Our target is the IDEAL domain-containing protein from Bacillales.

The target sequence: MEWPNFYSNTYGTNNQQVSGLLSEMLIDEQVRLYRKRTLYQEIDEALAEKDKERFLVLTNELREIMAYEAT

The starting minibinder: SFSLEKVVEIALEIDDPDEAYDLLVIVKDAIADVDYSELSEEKIEKIIKKLEKLIKEAKKKGLSEEVLKKFAKKAKKVIKEVANS

Co-folded model of the target and the binder:
Amino acid sequence: MEWPNFYSNTYGTNNQQVSGLLSEMLIDEQVRLYRKRTLYQEIDEALAEKDKERFLVLTNELREIMAYEAT
Amino acid sequence: SFSLEKVVEIALEIDDPDEAYDLLVIVKDAIADVDYSELSEEKIEKIIKKLEKLIKEAKKKGLSEEVLKKFAKKAKKVIKEVANS
Repeated sequence: MEWPNFYSNTYGTNNQQVSGLLSEMLIDEQVRLYRKRTLYQEIDEALAEKDKERFLVLTNELREIMAYEAT
Repeated sequence: SFSLEKVVEIALEIDDPDEAYDLLVIVKDAIADVDYSELSEEKIEKIIKKLEKLIKEAKKKGLSEEVLKKFAKKAKKVIKEVANS
């Protein structure tokens, strides 16, 4: 029933810091998965419209996501 | 669809993005729009034969033979793996 222990935040990872980090990692992963899925749809559209410049931009973005996943 | 994603990923292994574009324009509709959930062995053979025909078309348009051989090999492997899963 005492004050929150400020020193636990300075000596190691507490549950709030670990929970916050895990939440950020999960959100970043969901954003990447969502963007990857939309990239495939947009690439399909660029191919159907024969928009080569858009295709090159989109596939470069997809390559960056795939490179990140490999690390 | 699943097949679109795999075809695009295989094409992205091509170092020259202009060749990747030209190839995908030729092959996408024939391979990516197939319903892989209901494949018979006969449909697999038809897809592979159509792929081979489109690779010959791409060769006539000047895409490098080595790039086309690598793409065809990987695409056939993916088609067979999806059909067996």

Every structure and binding change here is a computational prediction, not an observation.

We begin with E5Y/V8I/D18Q, and the modelled interface is plausibly less stable. In the binder's first helix, positions 5 and 8 still lie against target Y40, and 8 against I43 too. In its second helix, D18 forms a salt bridge with target K52, which neutral glutamine reduces to a hydrogen bond. Binder P17 also loses target L56. The missing charge may matter, but we cannot separate the mutations. The starting sequence remains our working design.

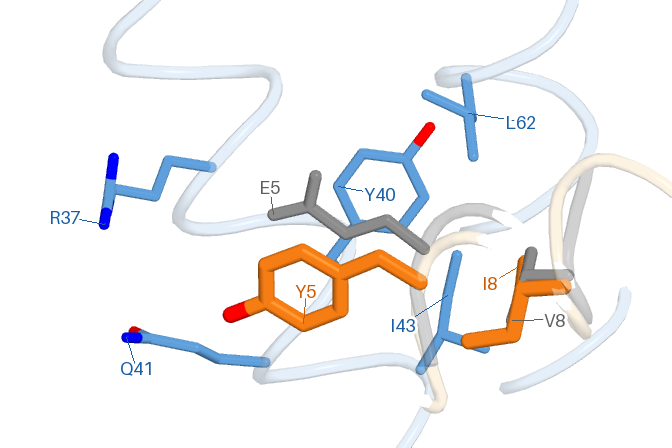
V8I and E5Y near target Y40 and I43, with old side chains in gray, new ones in orange and target residues in blue. Throughout, dashed lines are the polar contacts of just the one model drawn; some don't hold up in repeat predictions, and the text doesn't count them.

The E9Q/L12I/Y21F mutant is predicted to be less able to bind. Glutamine 9 keeps the hydrogen bond to target Y40 but loses M66, while isoleucine 12 retains target T59, L62 and R63 and adds M66. Phenylalanine 21 still sits among target L47, K50, K52 and F55, but without the tyrosine hydroxyl, the hydrogen bond to the K50 backbone goes. That is one possible cost.

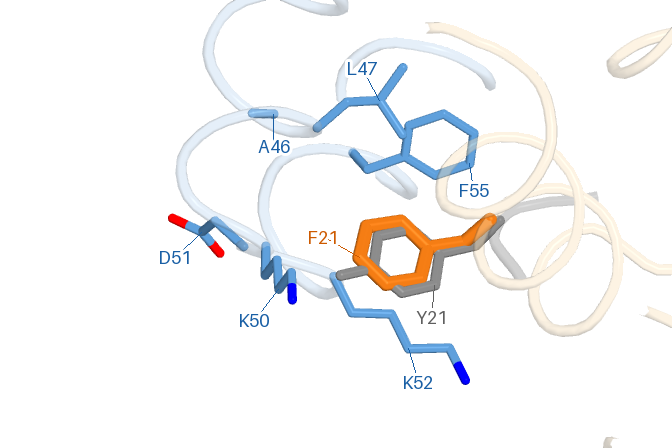
Y21F with target L47, K50, K52 and F55.

With L4V/L24M applied, predicted binding is reduced. Valine 4 stays against target D44 and adds Y40, and methionine 24 meets target L47 and F55 just as leucine does. The losses come elsewhere: binder E9 gives up its hydrogen bond to Y40, and binder L12 trades target T59 for M66. Even conservative substitutions, it seems, can shift their neighbors.

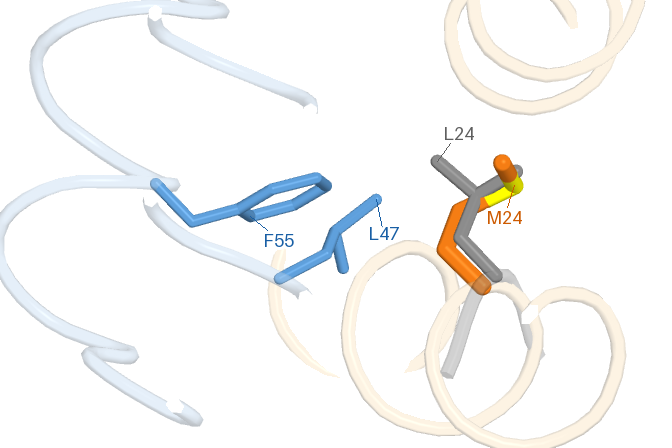
L24M beside target L47 and F55.

We build E5S/L12F from the working design, and it is predicted to be a much weaker binder. Serine 5 still touches target Y40. At 12, leucine rests against target T59, L62 and R63, whereas phenylalanine leaves T59 and reaches M66. A rigid ring may fit this patch poorly, although the serine could share the cost.

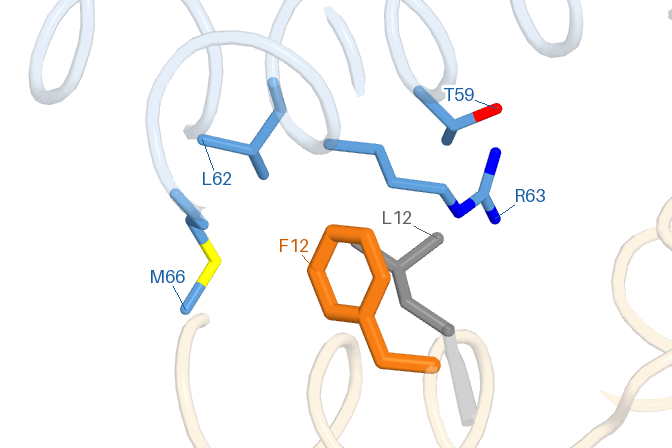
L12F with target T59, L62, R63 and M66.

According to the structural model, L12D/I14V sharply decreases binding. The mutant cannot be placed reliably on the target, so we reason from the old contacts. Binder I14, in a loop, only grazes target R63, while L12 makes substantial contact. Aspartate puts a short, charged group where leucine covers nonpolar surface, and having R63 nearby apparently does not compensate.

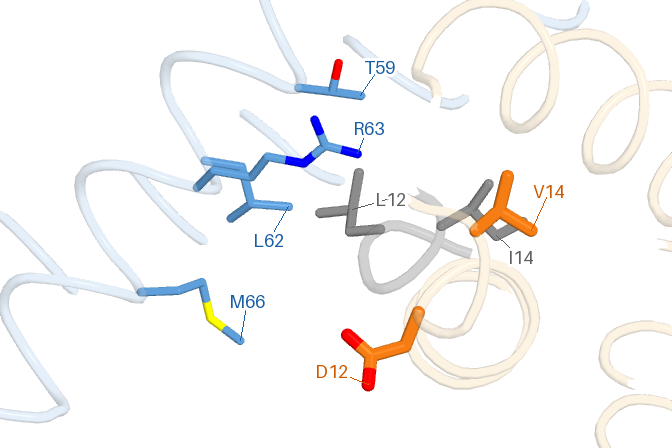
L12D and I14V near target T59, L62, R63 and M66.

Once Y21W/K28I is in the sequence, expected affinity is far lower, and the binding geometry is uncertain. Tryptophan is bulkier than binder Y21 and lacks the hydroxyl suited to the target's K50 backbone. Binder K28 does two jobs, laying its carbon chain against target L47 and pairing its charge with D44. Isoleucine cannot do the second.

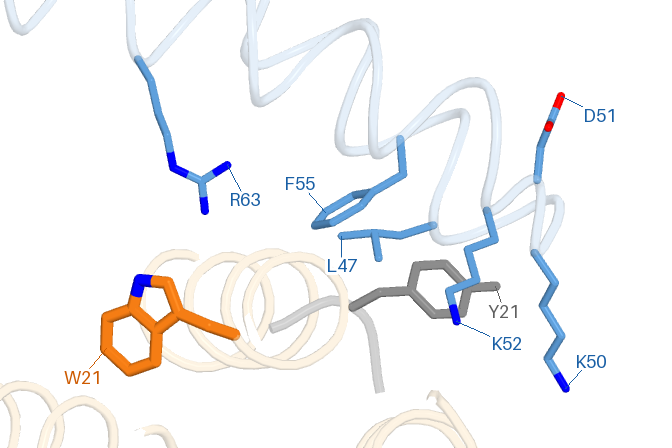
Y21W, laid onto the earlier design's pose, with target L47, K50, K52 and F55.

After D18E/K28V, the modelled interface is plausibly far less stable, again with no trustworthy arrangement of the chains. Glutamate 18 keeps the charge that pairs with target K52, on a longer arm. Valine 28 removes the charge that pairs with target D44. I suspect the valine more, though this mutant does not isolate it.

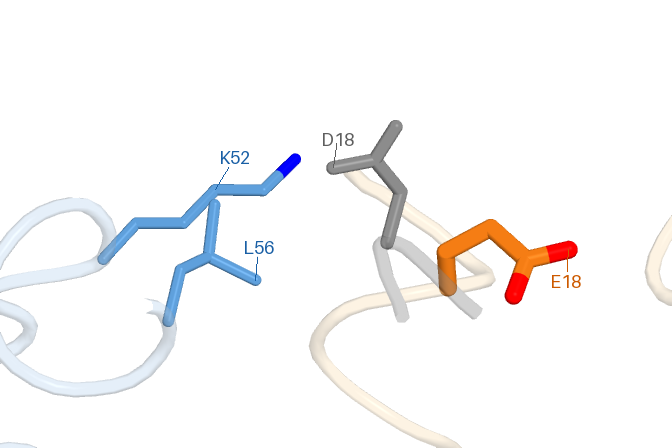
D18E, laid onto the earlier design's pose, near target K52 and L56.

The E9D/E38G mutant is predicted to be better able to bind. The shorter aspartate 9 keeps both the hydrogen bond and the packing with target Y40, and lets go of M66. Position 38, in a binder loop, has no lasting contact with the target before or after. These local contacts do not explain the gain. We carry both mutations forward as the new working design.

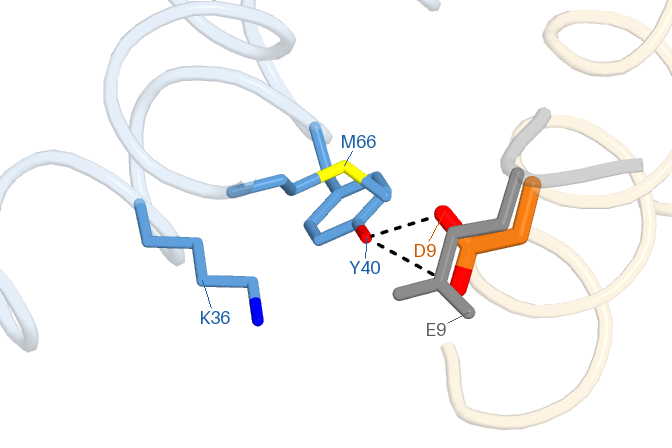
E9D with target K36, Y40 and M66.

With D9V/Y21W/K28I applied, predicted binding is greatly reduced, and no dependable complex emerges. Valine 9 cannot make the side-chain hydrogen bond to target Y40. The other mutations again disturb the binder's links to target K50 and D44. That pair already fares badly without D9V, so we learn little about valine itself.

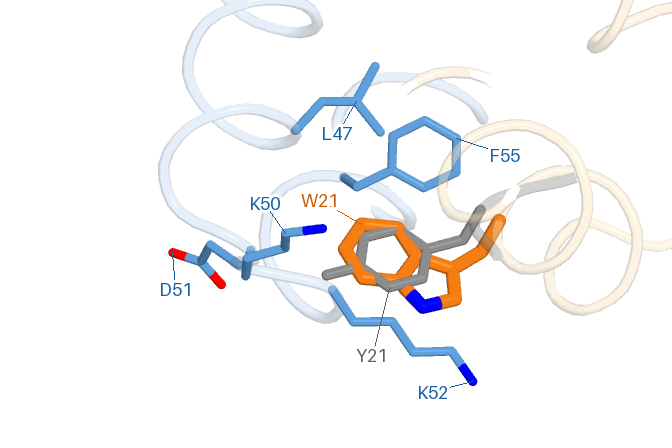
Y21W among target L47, K50, D51, K52 and F55.

L24F/K28G, built from the working design, is predicted to be a much weaker binder, and its position on the target is unresolved. Phenylalanine adds bulk where binder L24 meets target L47 and F55, which could crowd the interface. Glycine 28 removes both the salt bridge to target D44 and the side chain lying against L47.

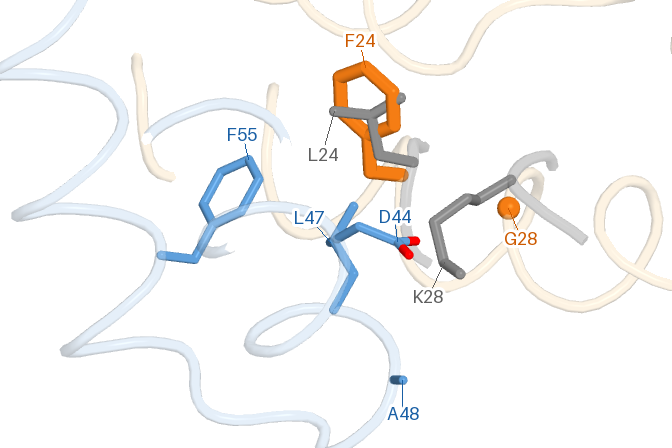
L24F and K28G near target D44, L47, A48 and F55.

In the structural model, I14L/L24V/V25A decreases binding. Valine 24 retains target L47 and F55, and alanine 25 only brushes L47. In the working design, the backbone of binder I14 hydrogen-bonds to target R63, and with leucine that bond goes. Binder Y21 also loses target K50, hydrogen bond included, and P17 loses L56. A small shift in how the second helix sits could account for this.

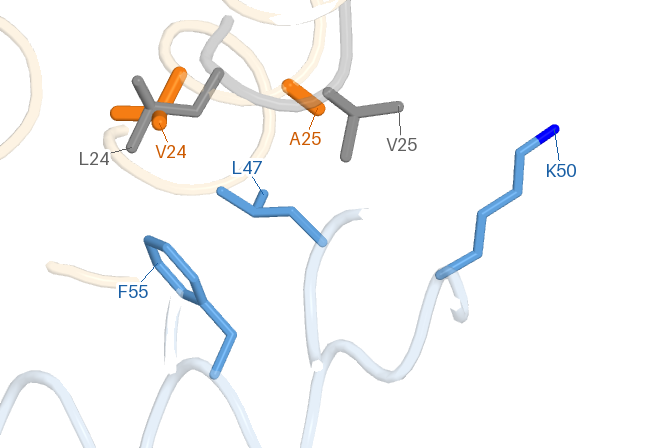
L24V and V25A beside target L47, K50 and F55.

With D9Y/L12D/A20Y in the sequence, expected affinity is far lower, and the model settles on no convincing placement. Tyrosine replaces the small aspartate that bonds to target Y40, and another replaces binder A20, which just reaches target F55. Either could crowd the surface. Aspartate 12 again takes away the leucine's packing against target T59, L62 and R63.

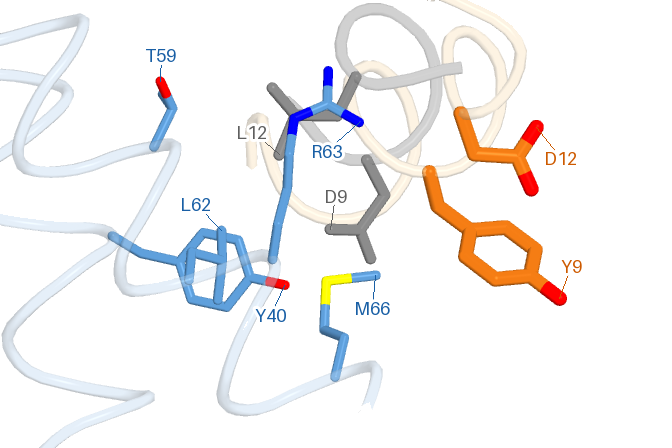
L12D and D9Y, laid onto the earlier design's pose, near target Y40, T59, L62 and R63.

The modelled interface after L4H/I14W is plausibly less stable. Histidine 4 extends from target D44 to Y40 and Q41, and tryptophan 14 keeps the backbone bond to R63. Binder A11 gains contacts too. But binder D9 stops packing against Y40, L12 trades T59 for M66, and K28 packs less closely with D44. New contacts apparently need not make up for disturbing established ones.

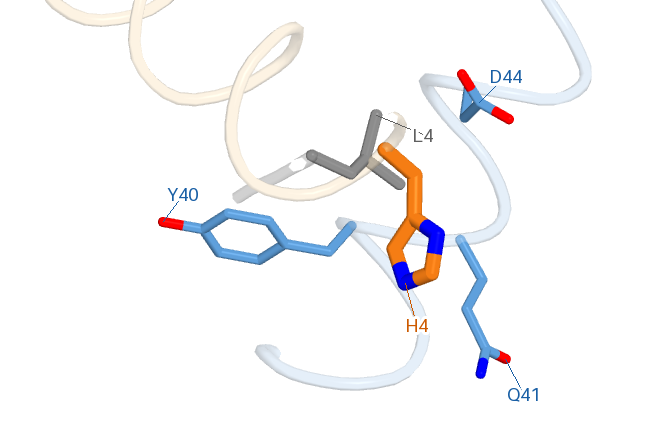
L4H with target Y40, Q41 and D44.

E5D/L12Y/K28Q is predicted to leave the binder much less able to bind, with no reliable fit to inspect. In the working design, binder E5 forms a salt bridge with target R37, which a shorter aspartate may struggle to reach. Tyrosine brings a ring into the leucine's place beside target T59 and L62. Glutamine 28 is polar, but has no charge to offer target D44.

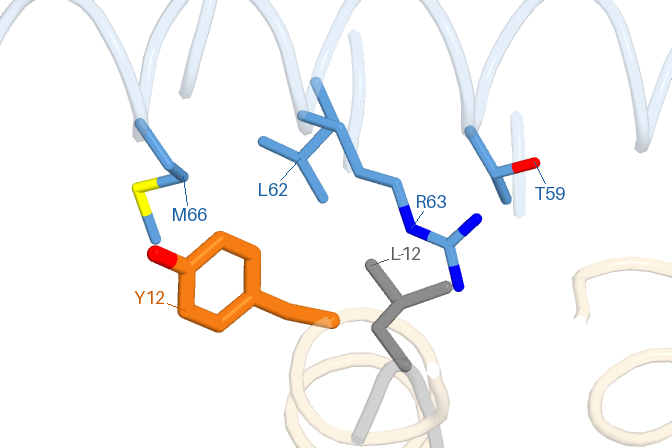
L12Y near target T59, L62, R63 and M66.

Apply E5L/I14L, and predicted binding is reduced. Leucine 5 still lies against target Y40 but cannot form the salt bridge with R37. The binder's backbone hydrogen bonds from positions 12 and 14 to target R63 both disappear, and P17 loses target L56. Both mutants with leucine 14 lose its R63 bond and that L56 contact, which suggests this side chain influences the loop's shape.

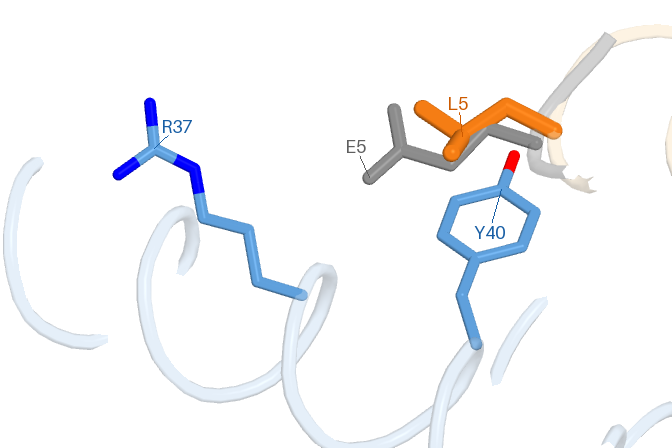
E5L beside target R37 and Y40.

Built from the working design, E5Y/K28R is predicted to be a much weaker binder. Tyrosine 5 keeps target Y40 and loses the R37 salt bridge. Arginine 28 preserves the salt bridge to target D44, adds a hydrogen bond to its backbone, and reaches A48. Binder D29 even gains a salt bridge with target K50. The contacts do not explain so large a drop, and they warn us that positive charge at 28 is no guarantee.

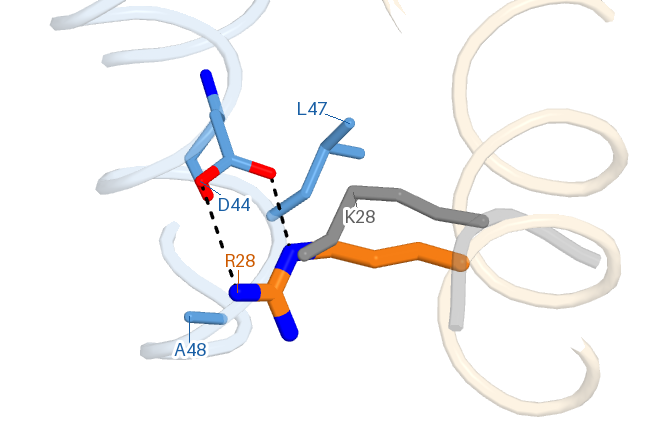
K28R with target D44, L47 and A48.

According to the structural model, L4P/L24G/K53E increases binding. Proline 4 keeps contact with target D44 and sits near the start of its helix, where proline is often tolerated. Glycine 24 gives up target F55 and only grazes L47. Meanwhile, binder A20 now packs against F55, V25 against K50 and V8 against D44, although D9 loses its packing with Y40. Removing the leucine may let the helices settle closer. Position 53, in the binder's third helix, makes no steady contact either way, and no single mutation can take the credit. We keep all three.

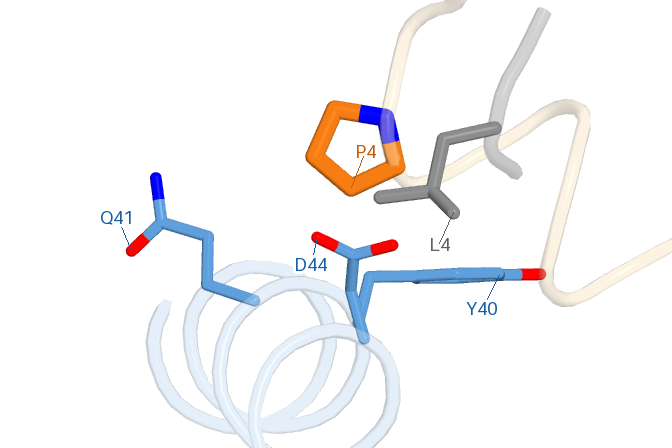
L4P beside target Y40, Q41 and D44.

That gives us our best design, L4P/E9D/L24G/E38G/K53E, with a confidently modelled interface and far better predicted binding than the start.

Its sequence: SFSPEKVVDIALEIDDPDEAYDLGVIVKDAIADVDYSGLSEEKIEKIIKKLEELIKEAKKKGLSEEVLKKFAKKAKKVIKEVANS

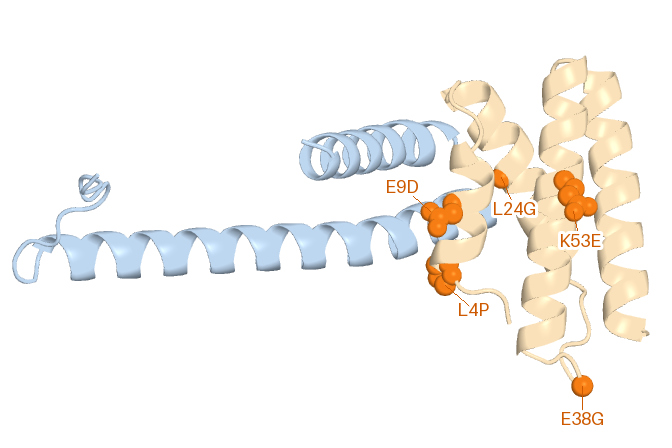
The whole final complex, with the target in pale blue, the binder in pale orange and side chains that differ from the start as orange spheres.

So what does this target want? Since mutations always come in groups, these preferences are inferences. On the binder's first helix, the predictions favor valine at 8 against target Y40, I43 and D44, with glutamate at 5 and a short hydrogen-bonding aspartate at 9 alongside Y40. They favor leucine at 12 against target T59, L62 and R63, and isoleucine at 14, with the backbone at both positions bonding to R63.

On the second helix, they favor proline at 17 against target L56, aspartate at 18 for K52, and tyrosine at 21, packing among L47, K52 and F55 while bonding to the K50 backbone. Lysine at 28 pairs with target D44 and covers L47, and aspartate at 29 pairs with K50. Proline at 4 and glycine at 24 suit the best design, with A20 and V25 supplying packing around the glycine.

The predictions argue against charge or aromatic rings at 12, against losing the tyrosine at 21, and against replacing K28, since every mutant that replaces it is computed to bind far more weakly. What they favor is compact nonpolar packing, flanked by well-placed hydrogen bonds and salt bridges.